Designing a minibinder against a Leptospira PRC-barrel domain-containing protein

Our target is a PRC-barrel domain-containing protein from Leptospira: MILFADKEKELKDSKSFWACLGRNVLSKSGENSGRLIDVRILSGNLSGILVLKGFRKIYFSKEYLKSDSKERILLKIDPPSNLLGKRVYDKNARLLGSVVSIQVAPGTSKLVRFWVRKFPFSPKIEFYPEDIETSIKNVLLKKDYAKRK

We start from this minibinder: SEEEITQKLLDEYIAELKARFKANYEKFGREYKAAGETPEAQEEFYRKLNANNSKSDDELLKKYRKKLAEALAAQ

A model of the two together, with the target as the first chain:
Amino acid sequence: MILFADKEKELKDSKSFWACLGRNVLSKSGENSGRLIDVRILSGNLSGILVLKGFRKIYFSKEYLKSDSKERILLKIDPPSNLLGKRVYDKNARLLGSVVSIQVAPGTSKLVRFWVRKFPFSPKIEFYPEDIETSIKNVLLKKDYAKRK
Amino acid sequence: SEEEITQKLLDEYIAELKARFKANYEKFGREYKAAGETPEAQEEFYRKLNANNSKSDDELLKKYRKKLAEALAAQ
Repeated sequence: MILFADKEKELKDSKSFWACLGRNVLSKSGENSGRLIDVRILSGNLSGILVLKGFRKIYFSKEYLKSDSKERILLKIDPPSNLLGKRVYDKNARLLGSVVSIQVAPGTSKLVRFWVRKFPFSPKIEFYPEDIETSIKNVLLKKDYAKRK
Repeated sequence: SEEEITQKLLDEYIAELKARFKANYEKFGREYKAAGETPEAQEEFYRKLNANNSKSDDELLKKYRKKLAEALAAQ
């Protein structure tokens, strides 16, 4: 969403906004957190950014932004939205699907739960942060889940 | 691969989004000149611009989510 202001118009037309549109947004660990698709301006100052990851919109307010990096947009955190689109395997390396959605606690960056789907239109399987062994490249779960869809 | 397909579609989405935002700005920039200088006219112009940009993004997002689902299913 775009705020009402002459300064917003000038910023949106500026060479810096057009040059930044579509840039990768990197998390604290250097993981790709998505692509910049919009900025939010309040009283002539940046208040946050809108990022697209796996074609899902994610808003990061300015307090999550690390610096004025001219080359890259950096986050101070590793957001739980990094999970979106990752393949999910159980303890026995059985592919359970990919992360299709997450739930974050309101007003925080804390993951509450996430959902995994193997095929289009298949039922979503609900998992919790406690189920994760590692999530660096793929999500590896702590237990064997072979018993049920 | 799924990542390659997703990145290709993201590149296409970004390019189309840029083109639509530029076209909306150019269209409403001409309307801004025609609207006059009163605060009420300016406020209305920016409200229209923001609504059209939001609508364009919503339409594109739906389009590209569908394209992604179809491309992944064909794999």

All the structures and binding effects we discuss are computed, and none is measured.

Round 1. We begin with K22A in the binder's first helix and Y64F in its second. Together they are predicted to weaken binding, so the starting design remains the incumbent, our best so far. Binder K22 has no steady partner, while Y64 rests against target F55. Phenylalanine keeps the ring and loses only the hydroxyl, yet the variant cannot be placed confidently on the target, and we cannot tell which mutation is responsible.

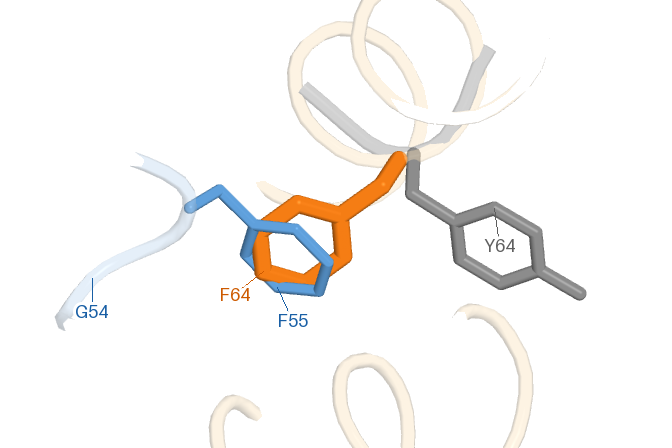
Y64F is overlaid on the incumbent's pose near target G54 and F55, with the old side chain gray, the new one orange and target residues blue. The close-ups each come from a single predicted structure, whose polar contacts are dashed; the description keeps to bonds found in a majority of the models.

Round 2. Next come L10I and Y25R, both in the first helix. Predicted binding is sharply reduced, and we keep neither. In the incumbent, L10 lies against target L52 and F55, and binder Y25 makes no lasting contact. One mutation moves a branch closer to the backbone and the other adds a charge, but with no reliable pose for the variant, this round cannot separate them.

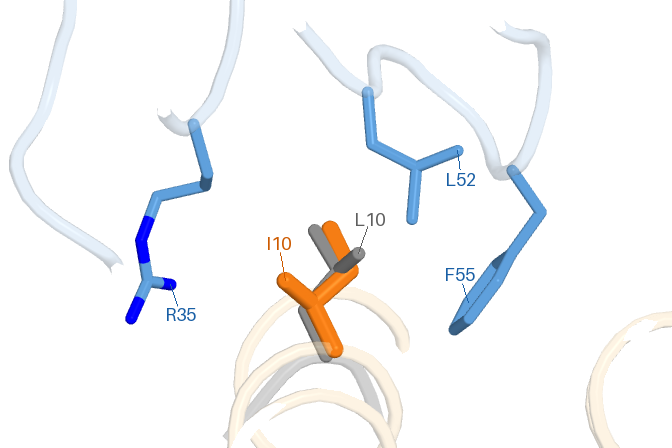
L10I is overlaid on the incumbent's pose beside target R35, L52 and F55.

Round 3. R65G, in the second helix, is predicted to be very damaging, and the incumbent stays. The arginine donates a hydrogen bond to the backbone of target F55; with glycine, no convincing complex emerges. Glycine removes the side chain and also tends to loosen a helix, so either effect could contribute.

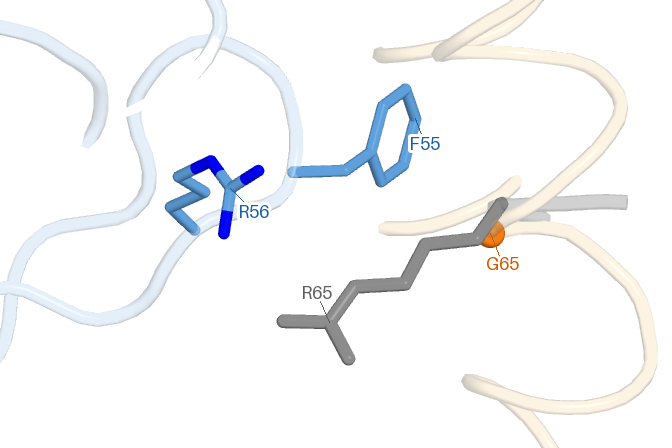
R65G is shown on the incumbent's pose with target F55 and R56.

Round 4. Now take L10V, in the first helix. It is predicted to strengthen binding and gives us a new incumbent. Where leucine touches target L52 and F55, valine reaches only F55. Elsewhere, binder K22 meets target W18 and binder Y25 meets target S14, while binder L61 leaves target L52. Perhaps the shorter hydrophobic side chain lets the helix settle more comfortably along its length.

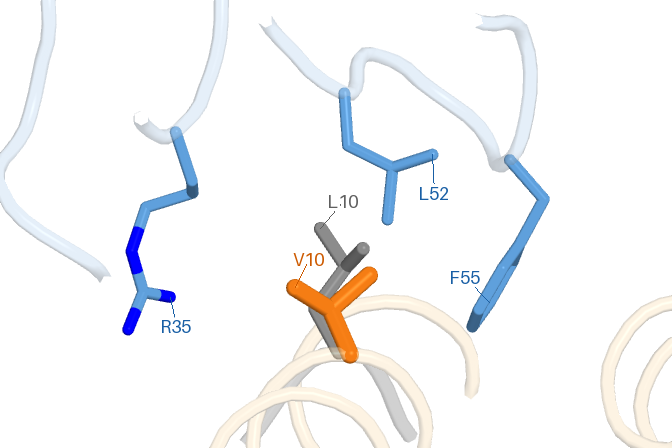
L10V appears with target R35, L52 and F55.

Round 5. At the same position, V10I leaves predicted binding about unchanged, so valine stays. Both residues branch next to the backbone and both touch target F55, which suggests room for the extra carbon but little use for it. Notice that this variant differs from the one in round 2 only at binder position 25. That points to Y25R as the trouble there, although the contacts do not say why.

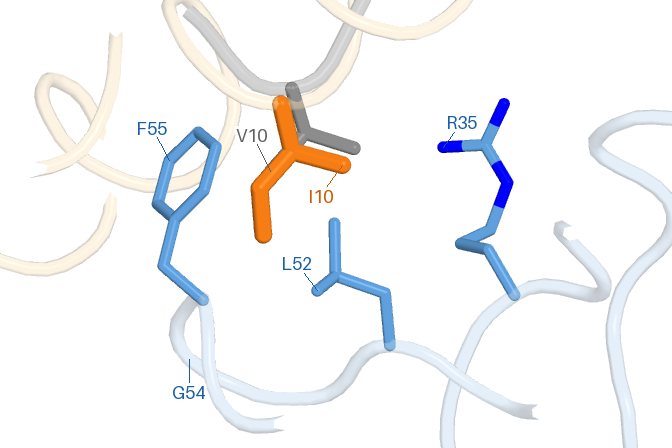
V10I appears with target R35, L52, G54 and F55.

Round 6. In the second helix, R65L is predicted to be tolerated, with no clear gain, and the incumbent keeps arginine. The hydrogen bond to the backbone of target F55 gives way to a nonpolar contact with the same residue. Set beside glycine, this suggests that the position needs a side chain long enough to engage target F55, and that charge is optional.

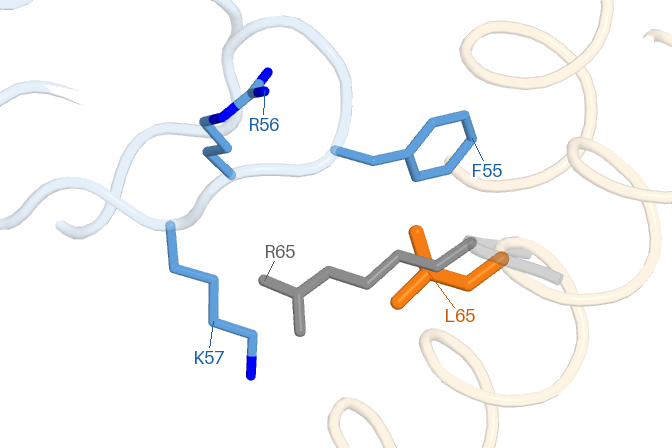
R65L is shown beside target F55, R56 and K57.

Round 7. With D57W, also in the second helix, the design is expected to be a much weaker binder, and we discard it. The binder's aspartate only grazes target I37. A large ring might seem a natural partner for that hydrophobic residue, but the variant finds no dependable pose. Tryptophan may simply be too bulky for the space.

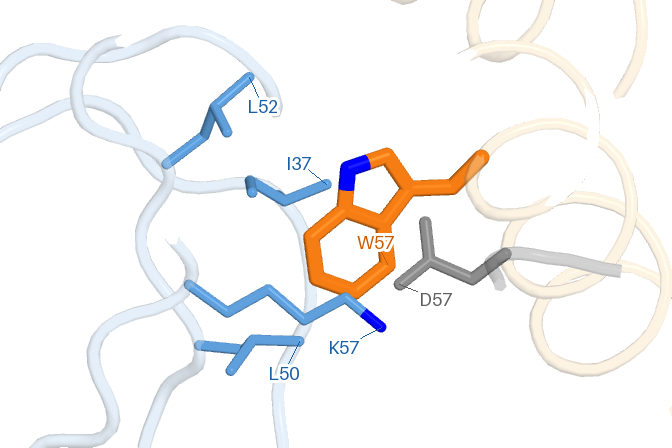
D57W is overlaid on the incumbent's pose among target I37, L50, L52 and K57.

Round 8. We pair L49V with R65A, both in the second helix. The combination is predicted to be harmful, so the incumbent holds. Binder position 49 has no steady target contact before or after. Alanine at 65 loses the hydrogen bond to target F55 without replacing it, and the binder shifts. That fits the idea that position 65 needs reach, though valine, a poorer helix former than leucine, may share the blame.

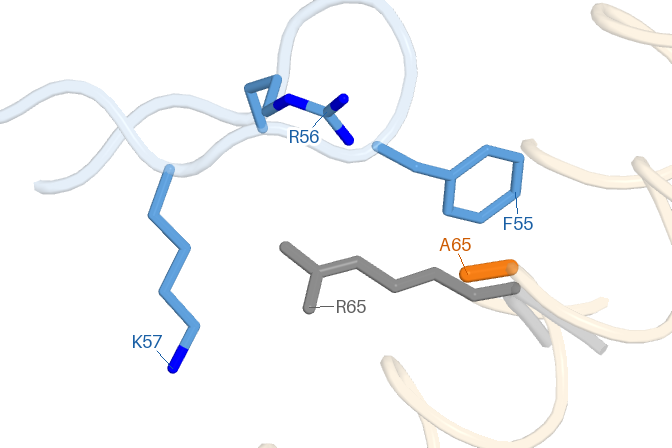
R65A is shown beside target F55, R56 and K57.

Round 9. Here we have K18V in the first helix and N50Q in the second. Predicted binding is improved, and both enter the incumbent. Valine keeps the lysine's contact with target L21 but gives up its hydrogen bond to that residue's backbone. Glutamine, one carbon longer than the unengaged asparagine, reaches target W18, R40 and I41. The pose shifts too: binder E3 forms a salt bridge with target R87, and binder N53 meets target W18 and hydrogen-bonds to the backbone of target I37. Meanwhile, binder F21, K22 and Y25 let go of target F17, W18 and S14, respectively. Closer engagement of the second helix plausibly explains the gain, but we cannot credit either mutation alone.

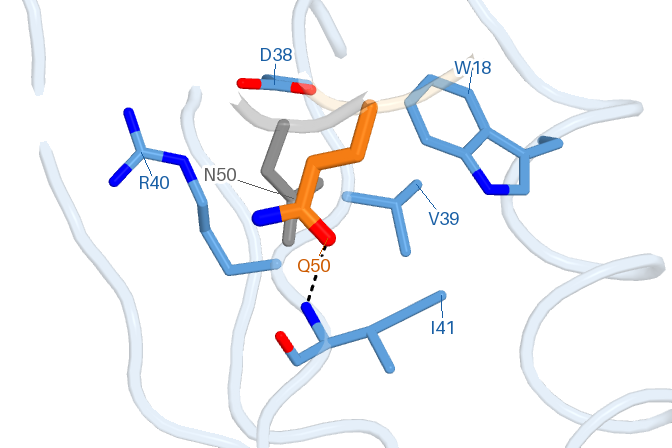
N50Q appears with target W18, D38, V39, R40 and I41.

Round 10. Back in the first helix, V10K is predicted to weaken binding greatly, and valine is retained. By now it nestles against target G54 and F55, whereas the lysine variant has no trustworthy placement. A long, charged side chain probably suits this small nonpolar contact poorly, since burying a charge means stripping away its water.

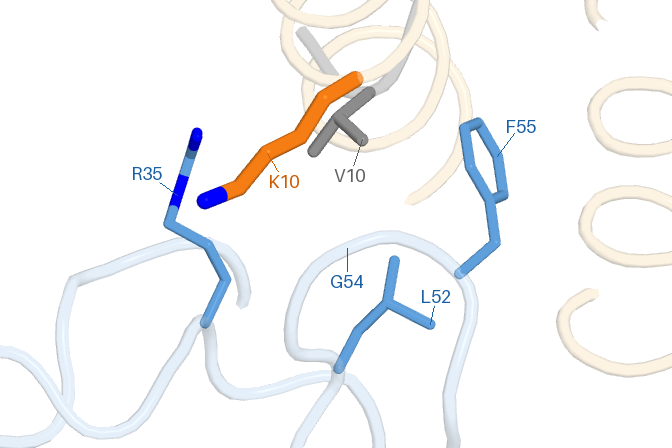
V10K is overlaid on the incumbent's pose near target R35, L52, G54 and F55.

Round 11. The second-helix mutation Y46V is predicted to be harmless but no real help, so we keep tyrosine. Its ring leans on target L11, while valine only brushes target L11 and I41. Since so much side chain can go with so little effect, this contact seems peripheral.

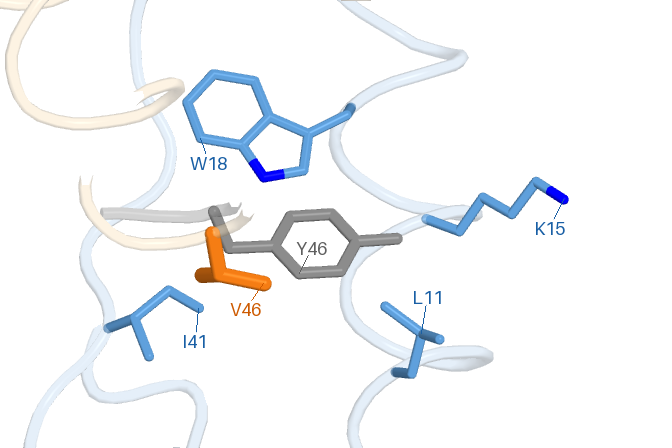
Y46V is shown with target L11, K15, W18 and I41.

Round 12. Y13F, in the first helix, is predicted to be advantageous, and the variant becomes the incumbent. Either ring sits against target L52 and F55, so the likely benefit is the removal of a polar hydroxyl from hydrophobic surroundings. Binder D57 also settles against target I37, although this brings it close to another negative charge, target D38.

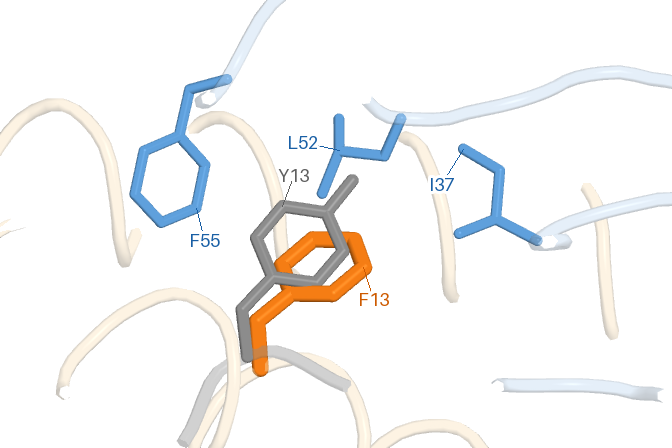
Y13F appears with target I37, L52 and F55.

Round 13. Consider L61V together with R65A, in the second helix. We expect a weaker binder from the prediction, and neither is carried forward. Binder L61 spans target F55 and K57, but valine keeps only K57. Alanine at 65 loses the backbone hydrogen bond and scarcely reaches target F55. Binder T6 also leaves that residue, while binder F13 gains target I37. A looser hold around target F55 is a reasonable explanation, with each mutation's share unresolved.

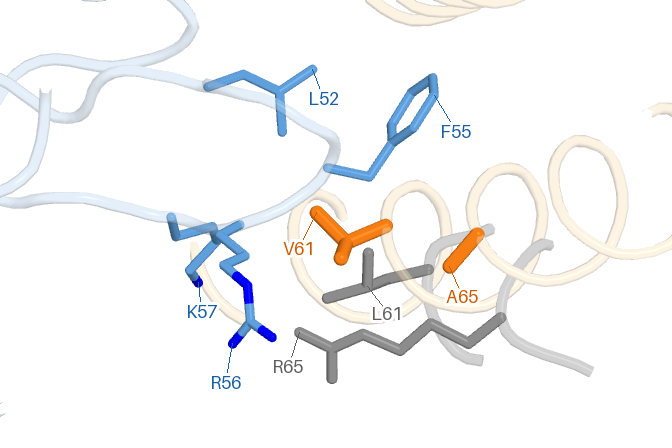
L61V and R65A are shown with target L52, F55, R56 and K57.

Round 14. With D57V in the second helix, predicted binding is essentially unchanged, and aspartate stays. Valine removes the close approach of like charges at target D38, but it also trades contact with target I37 for contact with target K57. These effects may cancel. Recalling tryptophan, we can infer that size matters more here than charge.

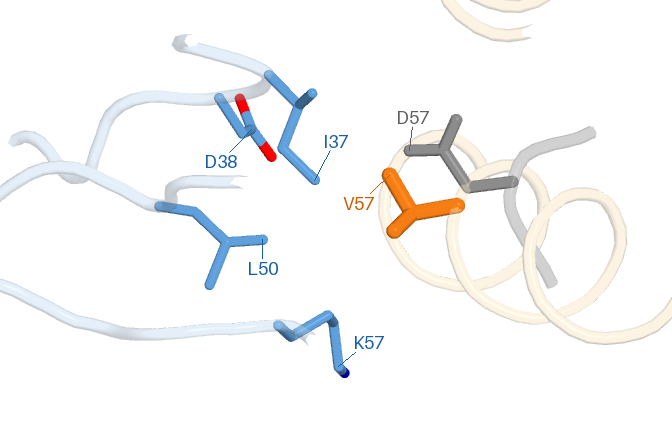
D57V appears among target I37, D38, L50 and K57.

Round 15. One helical turn away, N53D is predicted to be severely harmful, so the incumbent stands. The asparagine lies against target W18 and hydrogen-bonds to target D38 and the backbone of target I37. Aspartate holds none of these contacts. The binder moves, and its T6, V10 and S54 lose target F55, G54 and D38, respectively. Aspartate has nearly the same shape as asparagine, but its charged side chain cannot donate a hydrogen bond and is probably repelled by target D38.

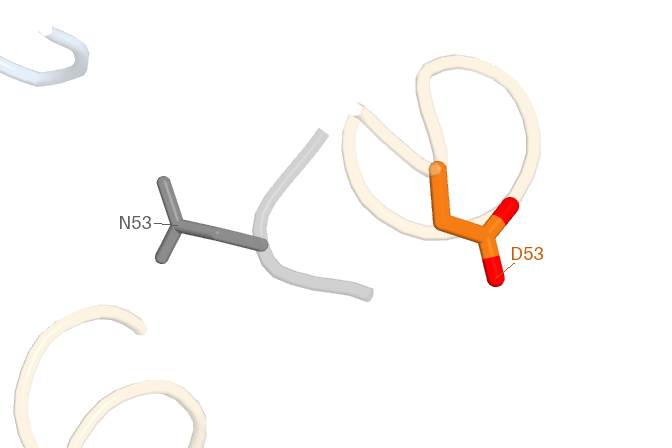
N53D is shown with the old binder laid onto the new pose.

Round 16. For Q50I, in the same helix, predicted binding is greatly reduced, and we keep glutamine. In the current incumbent, Q50 hydrogen-bonds to the backbone of target I41. An isoleucine side chain cannot do that, and the variant's position on the target becomes uncertain. This site seems to favor a polar group with enough reach.

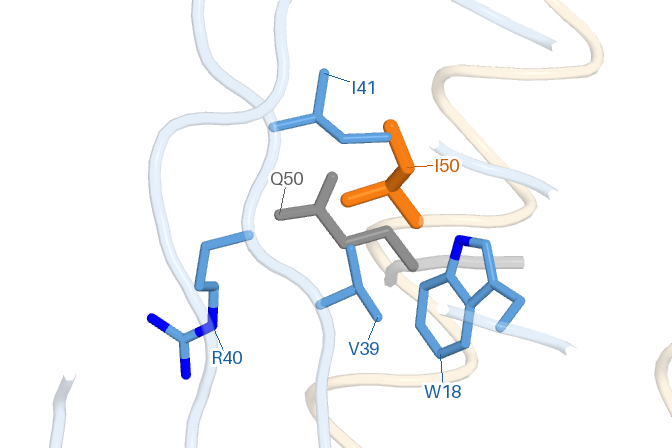
Q50I is overlaid on the incumbent's pose beside target W18, V39, R40 and I41.

Round 17. Turning to the first helix, F13V is expected to make a far weaker binder, and it is dropped. Phenylalanine covers target L52 and F55, while valine touches only F55. The pose shifts, and binder I14 and L61 take up contact with target L52. However, binder T6 loses target F55, and binder N53 loses target W18 and its hydrogen bond to target I37. The ring apparently fills a space that keeps both helices seated.

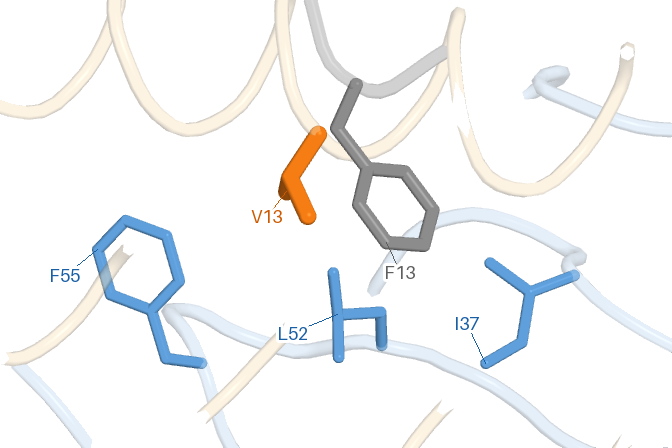
F13V appears with target I37, L52 and F55.

Round 18. P39E, at the start of the second helix, is predicted to be highly damaging, and proline stays. It has no steady target contact, and the variant yields no reliable complex, so contacts do not explain this result. Proline often helps start a helix, and it may set the geometry of the binder's turn.

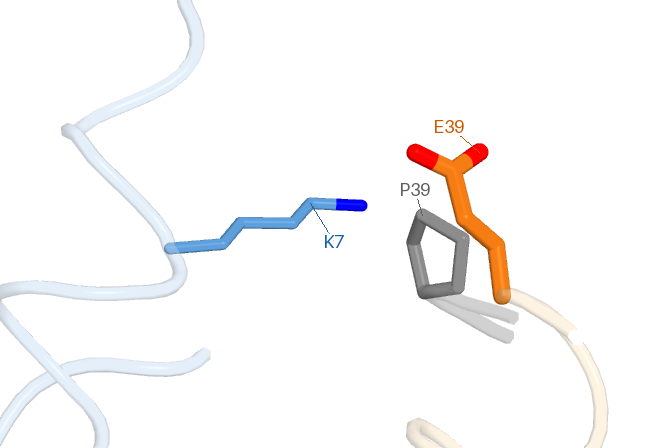
P39E is overlaid on the incumbent's pose near target K7.

Our best design overall is the incumbent from round 12, carrying L10V, Y13F, K18V and N50Q. Its interface is modelled with confidence, and it is expected to be a far stronger binder than the starting design.

Here is its sequence: SEEEITQKLVDEFIAELVARFKANYEKFGREYKAAGETPEAQEEFYRKLQANNSKSDDELLKKYRKKLAEALAAQ

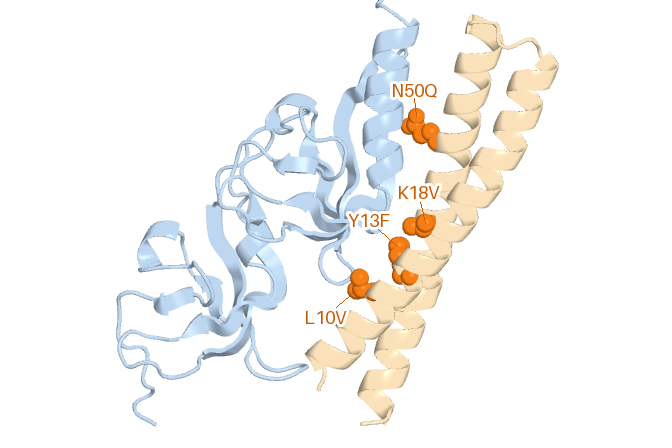
The final complex shows the target in pale blue and the binder in pale orange, with side chains that differ from the start as orange spheres.

So what does this target want? The predictions favor surrounding target F55, here with binder T6, L9, V10, F13, L61, Y64 and L68. Binder position 10 suits a compact hydrophobic residue, valine or isoleucine, and position 13 does best with phenylalanine among those tried. Position 65 should reach target F55, as arginine or leucine does. Binder I14, L17, V18 and F21 extend the nonpolar face across target G22, I37, L21 and W18.

The predictions also favor well-placed polar groups: glutamine at binder position 50 for the backbone of target I41, and asparagine at 53 for target D38 and the I37 backbone. Binder S54 hydrogen-bonds to target D38, and binder D11 and D58 form salt bridges with target R35 and K57, though those binder positions go untested. Binder positions 46 and 57 are more forgiving, and each accepts valine.

On the binder, the predictions argue against lysine at 10, a small side chain at 13, arginine at 25, isoleucine at 50, a negative charge at 53, great bulk at 57, glycine at 65, and shortening 61 and 65 together. They also favor keeping proline at 39, even though it has no steady contact with the target.